# A nanobody against a Geodermatophilaceae anti-sigma factor antagonist

The target was an anti-sigma factor antagonist from Geodermatophilaceae, possibly a single domain of the protein. The site combined an exposed strand, around Ile12 and Val14, with a neighbouring helix face running from Gln37 to Asp48. All structures and binding effects described here were computed, and none were measured.

Target sequence: MTAAPVPDLVSIDVTGSTATGVLLTVRGEVDSSTAPQLREVLDTAFADGVPTLTIDLDAVTFLDSAGLCVLASAHRRATEAGVALRVLASSRAVVRPLQITGLYDLLAVEQPSSGAGVGAA

Starting nanobody: QVQLQESGGGLVQAGGSLRLSCATSTHTFSLYTMAWFRQAPGKEREFVAVLLGGGGRTDYANSVKNRFTISRDNAKNTVYLQMNSLKPEDTAVYYCAASRIYRLLTRPEDYANWGQGTQVTVSS

Folding the sequences together gives this model.
């Protein structure tokens, strides 16, 4: 009865509306075993023609090359489709891989809306 | 907030088939995780089937595996439960549920949005 893939280690919460904008809140680990789930929800959002898409990665605890590839693809797809893409992250586990790969600047990563305080990276 | 309305329940002989429908009212339907649960008199609501948003991956309770199929038609904002080889123990009120969490969720507490239910009665 209980789903065995609870150790999938990723959760994606979809909020908002395809008419006004969709927020994806991602929690846990994004790696080769879980990145396909993120890719699938992004594929659906782009197919639905959302005007804005926000990916909140602030609760992500691990991000590897598979996850980075999904995000790079999302940037390219949003640009091609004219979708306003926002990526939110402030944790070291996410910000560091994004900075190392150059995606931090490419995606114009923002800290979550807890205020742009002194600690904003 | 999604509104859910089940239909298609009824009385059927053991070994028969029914298809349940769950109409939804949301523009984000294709992104939602959709599930069917059932509740027999005097019992707790139990998991039947789940369909993940986007990719369409599914899971089923062992008691219905290979007999029931969950599917969705995004153009109609409708989720279906095809029930074949019905048994008297399948008799229950069937509920459609929706979650914005993108995971194969099998517990009733994982779902915030529920329909009113449709009765399925399987006679022997």
């Amino acid at each position: 009865m209980t789903a065995a893939p609870v150790p999938d280690l990723v959760s994606i919460d979809v909020t908002g509306s395809t008419a006004t904008g969709v927020l994806l809140t991602v929690r846990g680990e994004v790696d080769s075993s879980t990145a396909p789930q993120l890719r699938e929800v992004l594929d659906t959002a782009f197919a639905d023609g959302v005007p804005t898409l926000t990916i909140d990665l602030d609760a992500v605890t691990f991000l590897d090359s598979a996850g980075l590839c999904v995000l790079a693809s999302a940037h390219r797809r949003a640009t091609e489709a004219g979708v306003a893409l926002r990526v939110l992250a402030s944790s070291r586990a996410v910000v560091r891989p994004l900075q190392i790969t150059g995606l931090y600047d490419l995606l114009a990563v923002e800290q979550p809306s807890s205020g742009a305080g002194v600690g904003a990276a | 907030q999604v509104q859910l309305q089940e239909s298609g329940g009824g009385l059927v002989q053991a070994g028969g088939s029914l298809r349940l429908s769950c109409a939804t009212s949301t523009h984000t339907f294709s992104l939602y995780t959709m599930a069917w649960f059932r509740q027999a008199p005097g019992k707790e609501r139990e998991f039947v089937a789940v369909l993940l948003g986007g990719g369409g991956r599914t899971d089923y309770a062992n008691s219905v595996k290979n007999r029931f199929t969950i599917s969705r038609d995004n153009a109609k904002n409708t989720v279906y439960l095809q029930m074949n080889s019905l048994k008297p123990e399948d008799t229950a009120v069937y509920y459609c549920a929706a979650s914005r969490i993108y995971r194969l969720l099998t517990r009733p507490e994982d779902y915030a949005n529920w329909g009113q239910g449709t009765q399925v009665t399987v006679s022997s």

Numbering is sequential along each chain rather than by an antibody scheme. Mutations always refer to the nanobody, and each candidate was compared with the parent sequence, the best design up to that point.

## CDR1 and CDR3 along the strand

T28S/L31K changed Thr28, which rested on target Ser17, and Leu31, which lay against target Val14, Val22 and Thr44. The pair was expected to reduce affinity. No reliable binding mode emerged, perhaps because lysine brought a charge into a largely nonpolar patch.

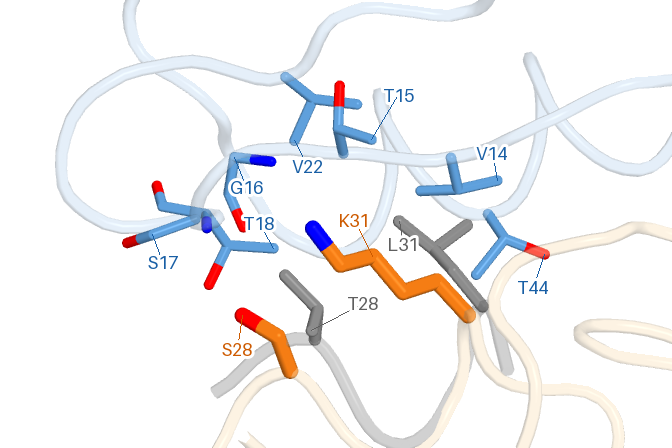
L31K/T28S laid onto the parent's pose near target Val14, Ser17, Val22 and Thr44, with old side chains gray, new ones orange and target residues blue. In every panel, a dashed line is a polar contact in that particular model; a bond that most other predictions lack is treated as absent in the text.

L31F/R57L/Y102H altered the same leucine, Arg57 (salt-bridged to target Glu40) and Tyr102, which contacted target Gln37 and Val41 and hydrogen-bonded to Glu40 and the Ile12 backbone. This candidate was expected to reduce affinity. It could not be placed with confidence, possibly because three anchors changed at once.

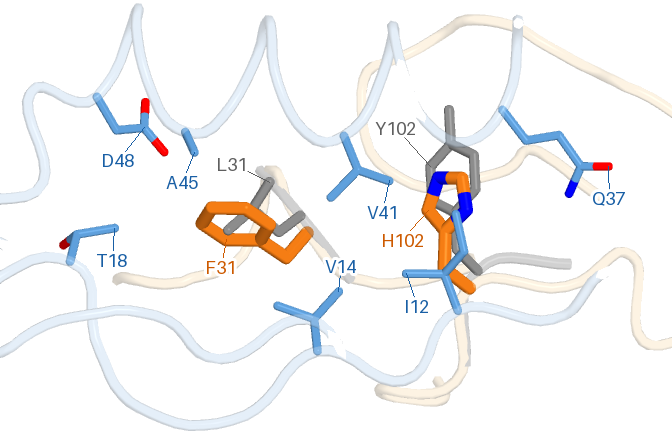
L31F and Y102H near target Ile12, Val14, Gln37 and Val41.

In H27Y/R100S, the outgoing His27 had a backbone hydrogen bond to target Thr18, while Arg100 lay on target Val14 and Thr15 and paired with the Val14 backbone. A large enhancement of affinity was expected, and this became the parent sequence. Tyr27 spread across target Gly16, Ser17, Thr18 and Val22. Ser100 kept the backbone pairing and added a hydrogen bond to target Asp13. Both the broader ring and the compact polar side chain may have helped.

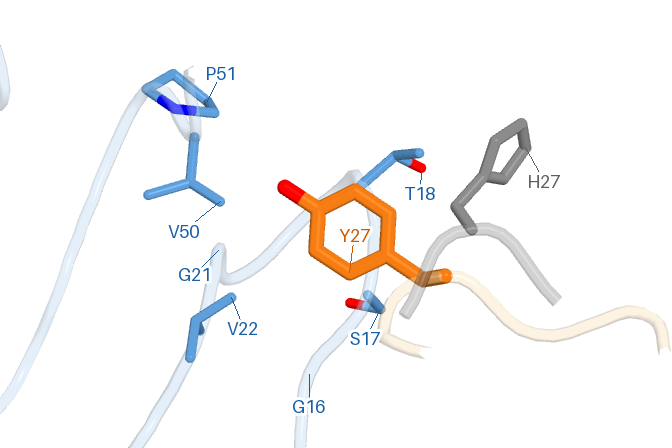
H27Y beside target Gly16, Ser17, Thr18 and Val22.

## The helix face and adjoining strand

T28I/G54R/R57K replaced Thr28, now against target Val14, along with Gly54, which only grazed target Glu40 and Thr44, and the salt-bridging Arg57. Affinity was expected to stay about the same, so the parent was kept. Ile28 covered target Val14 and Thr15, and Arg54 reached target Thr44 and Ala47 and formed a salt bridge with Asp48. However, Lys57 held no lasting contact, and Tyr102 lost its side-chain packing against target Ile12 and Gln37. Gains and losses probably cancelled.

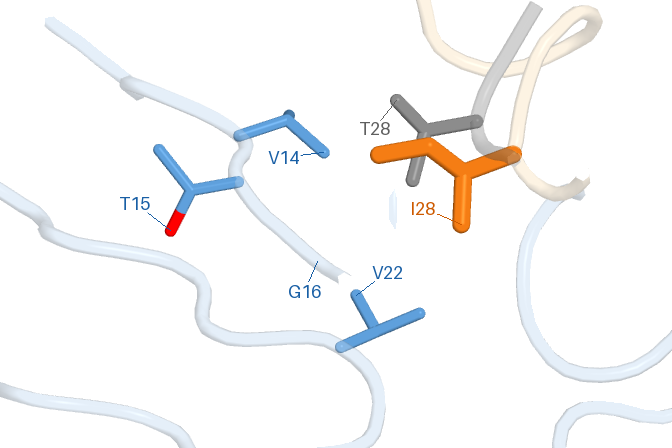
T28I beside target Val14, Thr15 and Gly16.

L31M/G54Y exchanged Leu31, seated among target Val14, Val22, Val41 and Thr44, and the nearly free Gly54. The expected effect was reduced affinity. Met31 added target Ala45, but Tyr54 merely brushed target Thr44. The pose shifted, and Tyr27 and Thr28 lost contacts, which may have outweighed methionine's extra reach.

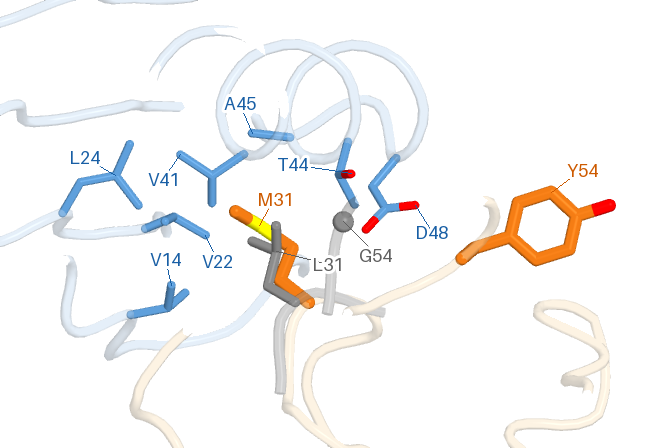
L31M and G54Y near target Val22, Val41, Thr44 and Ala45.

S100Y/Y102V targeted the two CDR3 residues whose backbones paired with target Val14 and Ile12, and which also hydrogen-bonded to target Asp13 and Glu40. It was expected to reduce affinity sharply. No dependable complex was modelled. Tyrosine may have fitted poorly at 100, and valine was probably too short to span strand and helix.

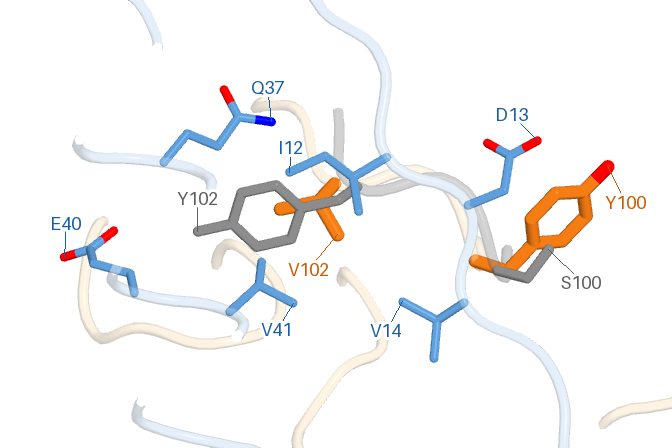
Y102V and S100Y near target Ile12, Asp13, Val14 and Glu40.

Y27F/L31I/I101F changed Tyr27 on the target's Gly16–Thr18 stretch and Val22, Leu31 in its nonpolar patch, and Ile101 on target Asp13. A large reduction in affinity was expected. Phe27 kept only target Ser17 and Thr18, Ile31 only Val14 and Thr44, and Phe101 stayed on Asp13. Thr28 also left target Val14, so looser CDR1 packing was the likely cause.

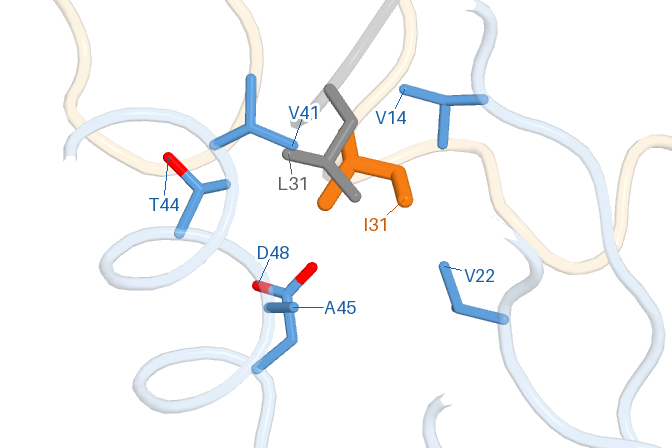
L31I among target Val14, Val22, Val41 and Thr44.

G54P/G55Y/S100V removed two glycines at the fringe of target Glu40, plus the serine bonded to target Asp13. These mutations were expected to reduce affinity greatly. The modelling found no convincing placement. Valine cannot make serine's side-chain hydrogen bond, and losing both glycines may have strained CDR2.

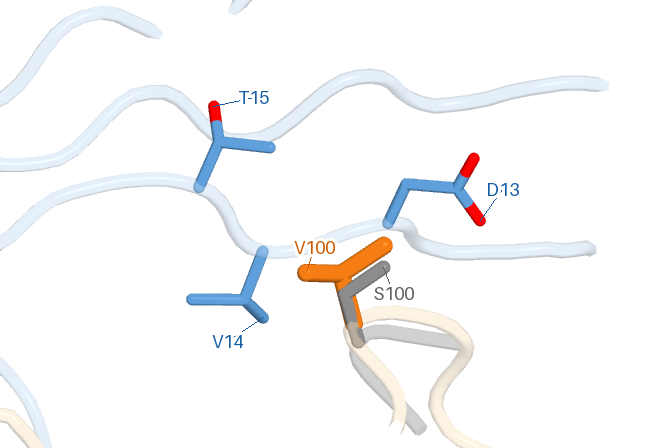
S100V beside target Asp13, Val14 and Thr15.

T28I/G54R/Y102W revisited Thr28 on target Val14 and Gly54 near the helix, together with Tyr102 on target Ile12, Gln37 and Val41. The combination was expected to enhance affinity and became the parent sequence. Ile28 and Arg54 made the same contacts as before, including the salt bridge to target Asp48. Trp102 kept both hydrogen bonds and lay against target Ile12, Glu40, Val41 and Thr44. The advantage over T28I/G54R/R57K could have come from the larger ring, from retaining Arg57, or from both.

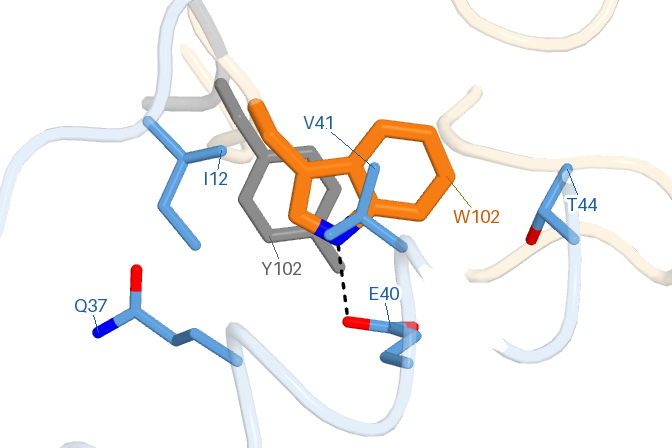
Y102W among target Ile12, Glu40, Val41 and Thr44.

R54V/W102M replaced the arginine paired with target Asp48 and the tryptophan spanning strand and helix. Affinity was expected to fall steeply. No trustworthy pose remained, plausibly because a charge pair and a broad, rigid surface disappeared together.

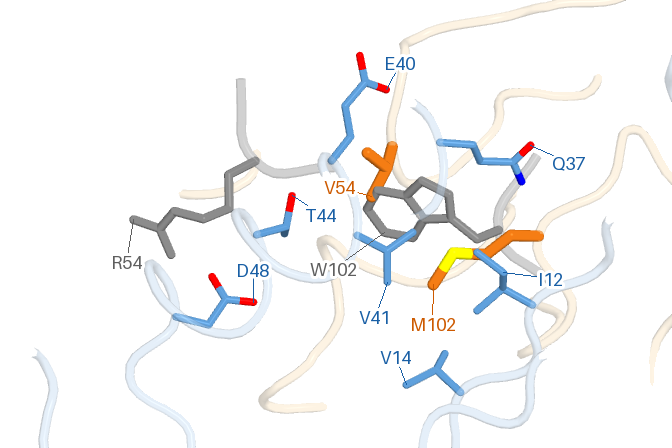
W102M and R54V near target Ile12, Glu40, Thr44 and Asp48.

L52I/R54N changed Leu52, which scarcely met target Glu40, and Arg54 on target Thr44, Ala47 and Asp48. It was expected to reduce affinity. Ile52 remained marginal, while the shorter, neutral Asn54 made no sustained contact, pointing to the loss of arginine as the likelier cause.

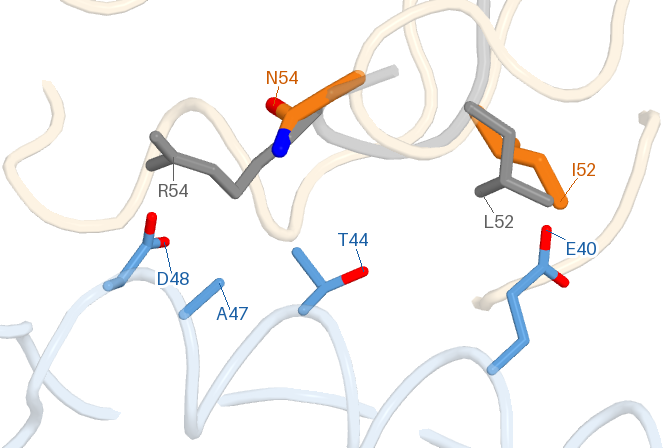
R54N and L52I near target Glu40, Thr44, Ala47 and Asp48.

L31Y/R54F/S100Y put aromatic rings in place of residues that met target Val14 and Val22, Asp48, and Asp13, respectively. Much lower affinity was expected. The binding mode was unresolved. The rings may have crowded the interface, and phenylalanine offered no charge for target Asp48.

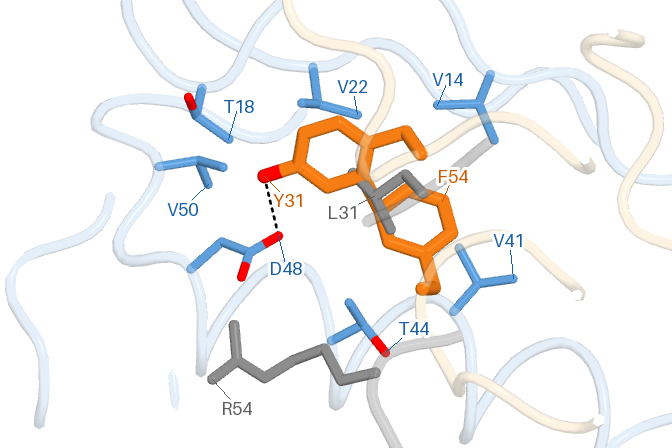
L31Y and R54F near target Val14, Val22, Thr44 and Asp48.

## The loop around Thr18 and the edges of the site

Y27N/I28N/R57N replaced Tyr27 on target Ser17 and Thr18, Ile28 on target Val14 and Thr15, and Arg57 on target Glu40. The three asparagines were expected to reduce affinity. Each made a hydrogen bond: Asn27 through its backbone to target Thr18, Asn28 to the target Gly16 backbone, and Asn57 to target Glu40. These apparently did not repay the lost packing and salt bridge.

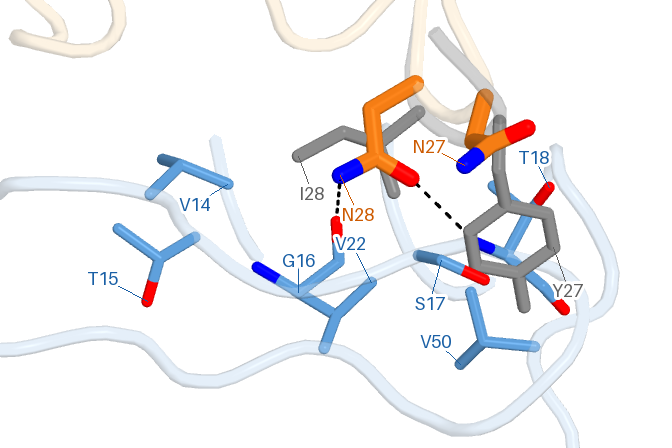
I28N and Y27N along target Val14 to Thr18.

Y27H/R57K/W102Y changed that same tyrosine and arginine, plus Trp102 on target Ile12 and the helix. A reduction in affinity was expected. Neither His27 nor Lys57 engaged the target consistently. Tyr102 kept the hydrogen bonds and added one to target Gln37, but no longer packed against Ile12 or Thr44. All three losses could have contributed.

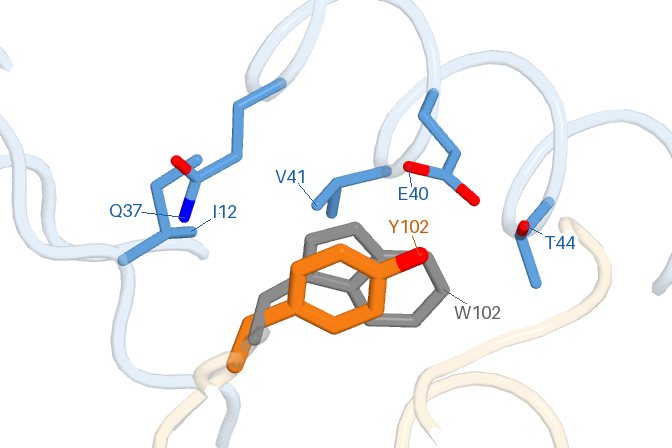
W102Y among target Ile12, Gln37, Glu40, Val41 and Thr44.

I101R/R103N altered Ile101, resting on target Asp13, and Arg103, which had a salt bridge to target Asp8 and a hydrogen bond to the Val10 backbone. Expected affinity was essentially unchanged, and the parent was retained. Arg101 only skimmed target Ser11 to Asp13 and Asn103 target Gln37, while Tyr27 gained target Gly21. The lost contacts may have been too exposed to matter much.

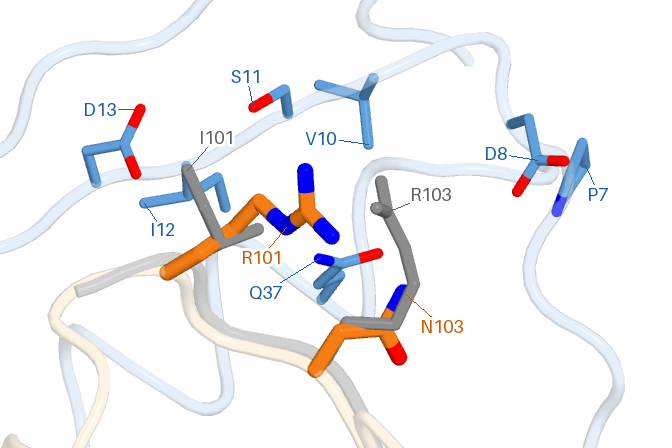
R103N and I101R near target Asp8, Val10, Asp13 and Gln37.

Y27W/L52Q/R54A changed Tyr27 on target Ser17 and Thr18, the peripheral Leu52, and Arg54 at target Asp48. It was expected to reduce affinity substantially. Trp27 reached further, to target Val22 and Val50, but Gln52 had no stable partner and Ala54 hardly met the helix. Trp102 also lost its hydrogen bond to target Glu40 and its contact with Thr44. A weaker hold on the helix probably outweighed the added CDR1 packing.

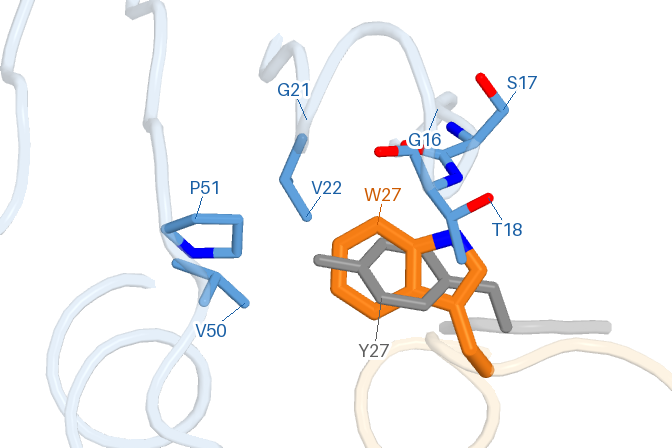
Y27W near target Ser17, Thr18, Val22 and Val50.

Y32W/L52V/G53P involved residues with only glancing contacts, to target Val14, Glu40 and Thr44, respectively. A large drop in affinity was expected. No pose could be assigned with confidence. The old contacts did not explain this, though proline may have distorted CDR2.

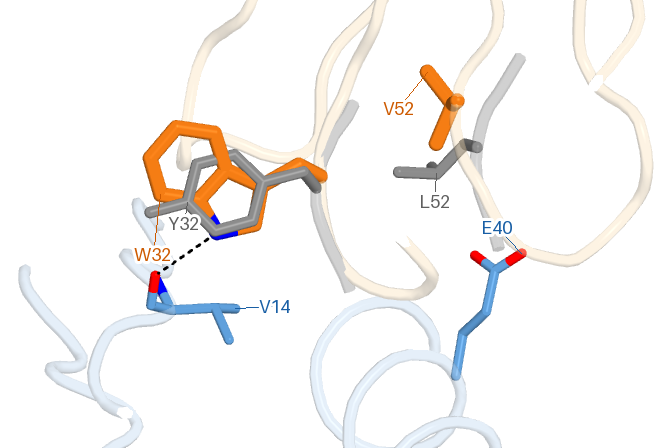
Y32W and L52V near target Val14 and Glu40.

## The resulting interface

The best design came from T28I/G54R/Y102W and carried H27Y/T28I/G54R/R100S/Y102W relative to the start. It was expected to enhance affinity greatly over the starting nanobody, although its modelled interface was only moderately confident.

Final nanobody: QVQLQESGGGLVQAGGSLRLSCATSTYIFSLYTMAWFRQAPGKEREFVAVLLGRGGRTDYANSVKNRFTISRDNAKNTVYLQMNSLKPEDTAVYYCAASSIWRLLTRPEDYANWGQGTQVTVSS

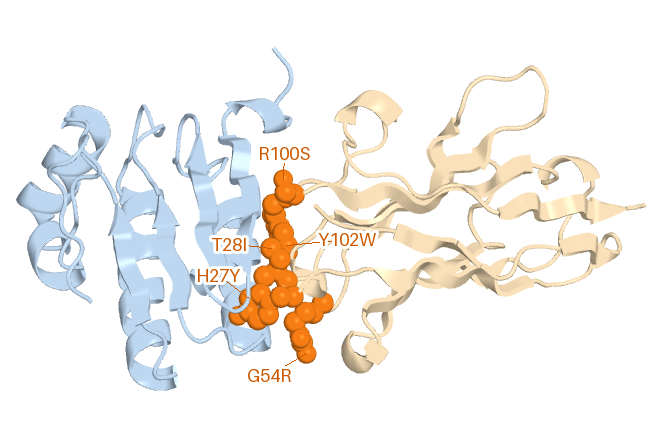
The final complex, with the target pale blue, the nanobody pale orange and side chains that differ from the start as orange spheres.

## What the predictions favored

Because mutations always came in groups, preferences at single positions were inferences. Along the target strand, the predictions favored CDR3 backbone pairing with Ile12 and Val14, a small polar Ser100 facing target Asp13, and a large aromatic at 102, preferably tryptophan, bridging to the helix. In CDR1 they favored Tyr27 on the target's Ser17–Thr18 segment, a nonpolar Ile28 over target Val14 and Thr15, and Leu31 between strand and helix. On the acidic helix face, they favored Arg54 for target Asp48, which Ser30 also hydrogen-bonded, and Arg57 for target Glu40, where lysine made no lasting contact. Positions 101 and 103 appeared more tolerant.

The predictions disfavored candidates that replaced Leu31, put tyrosine or valine at 100, put histidine, valine or methionine at 102, removed the charge at 54 or 57, or introduced proline into CDR2. They also disfavored trading CDR1 packing for small polar side chains.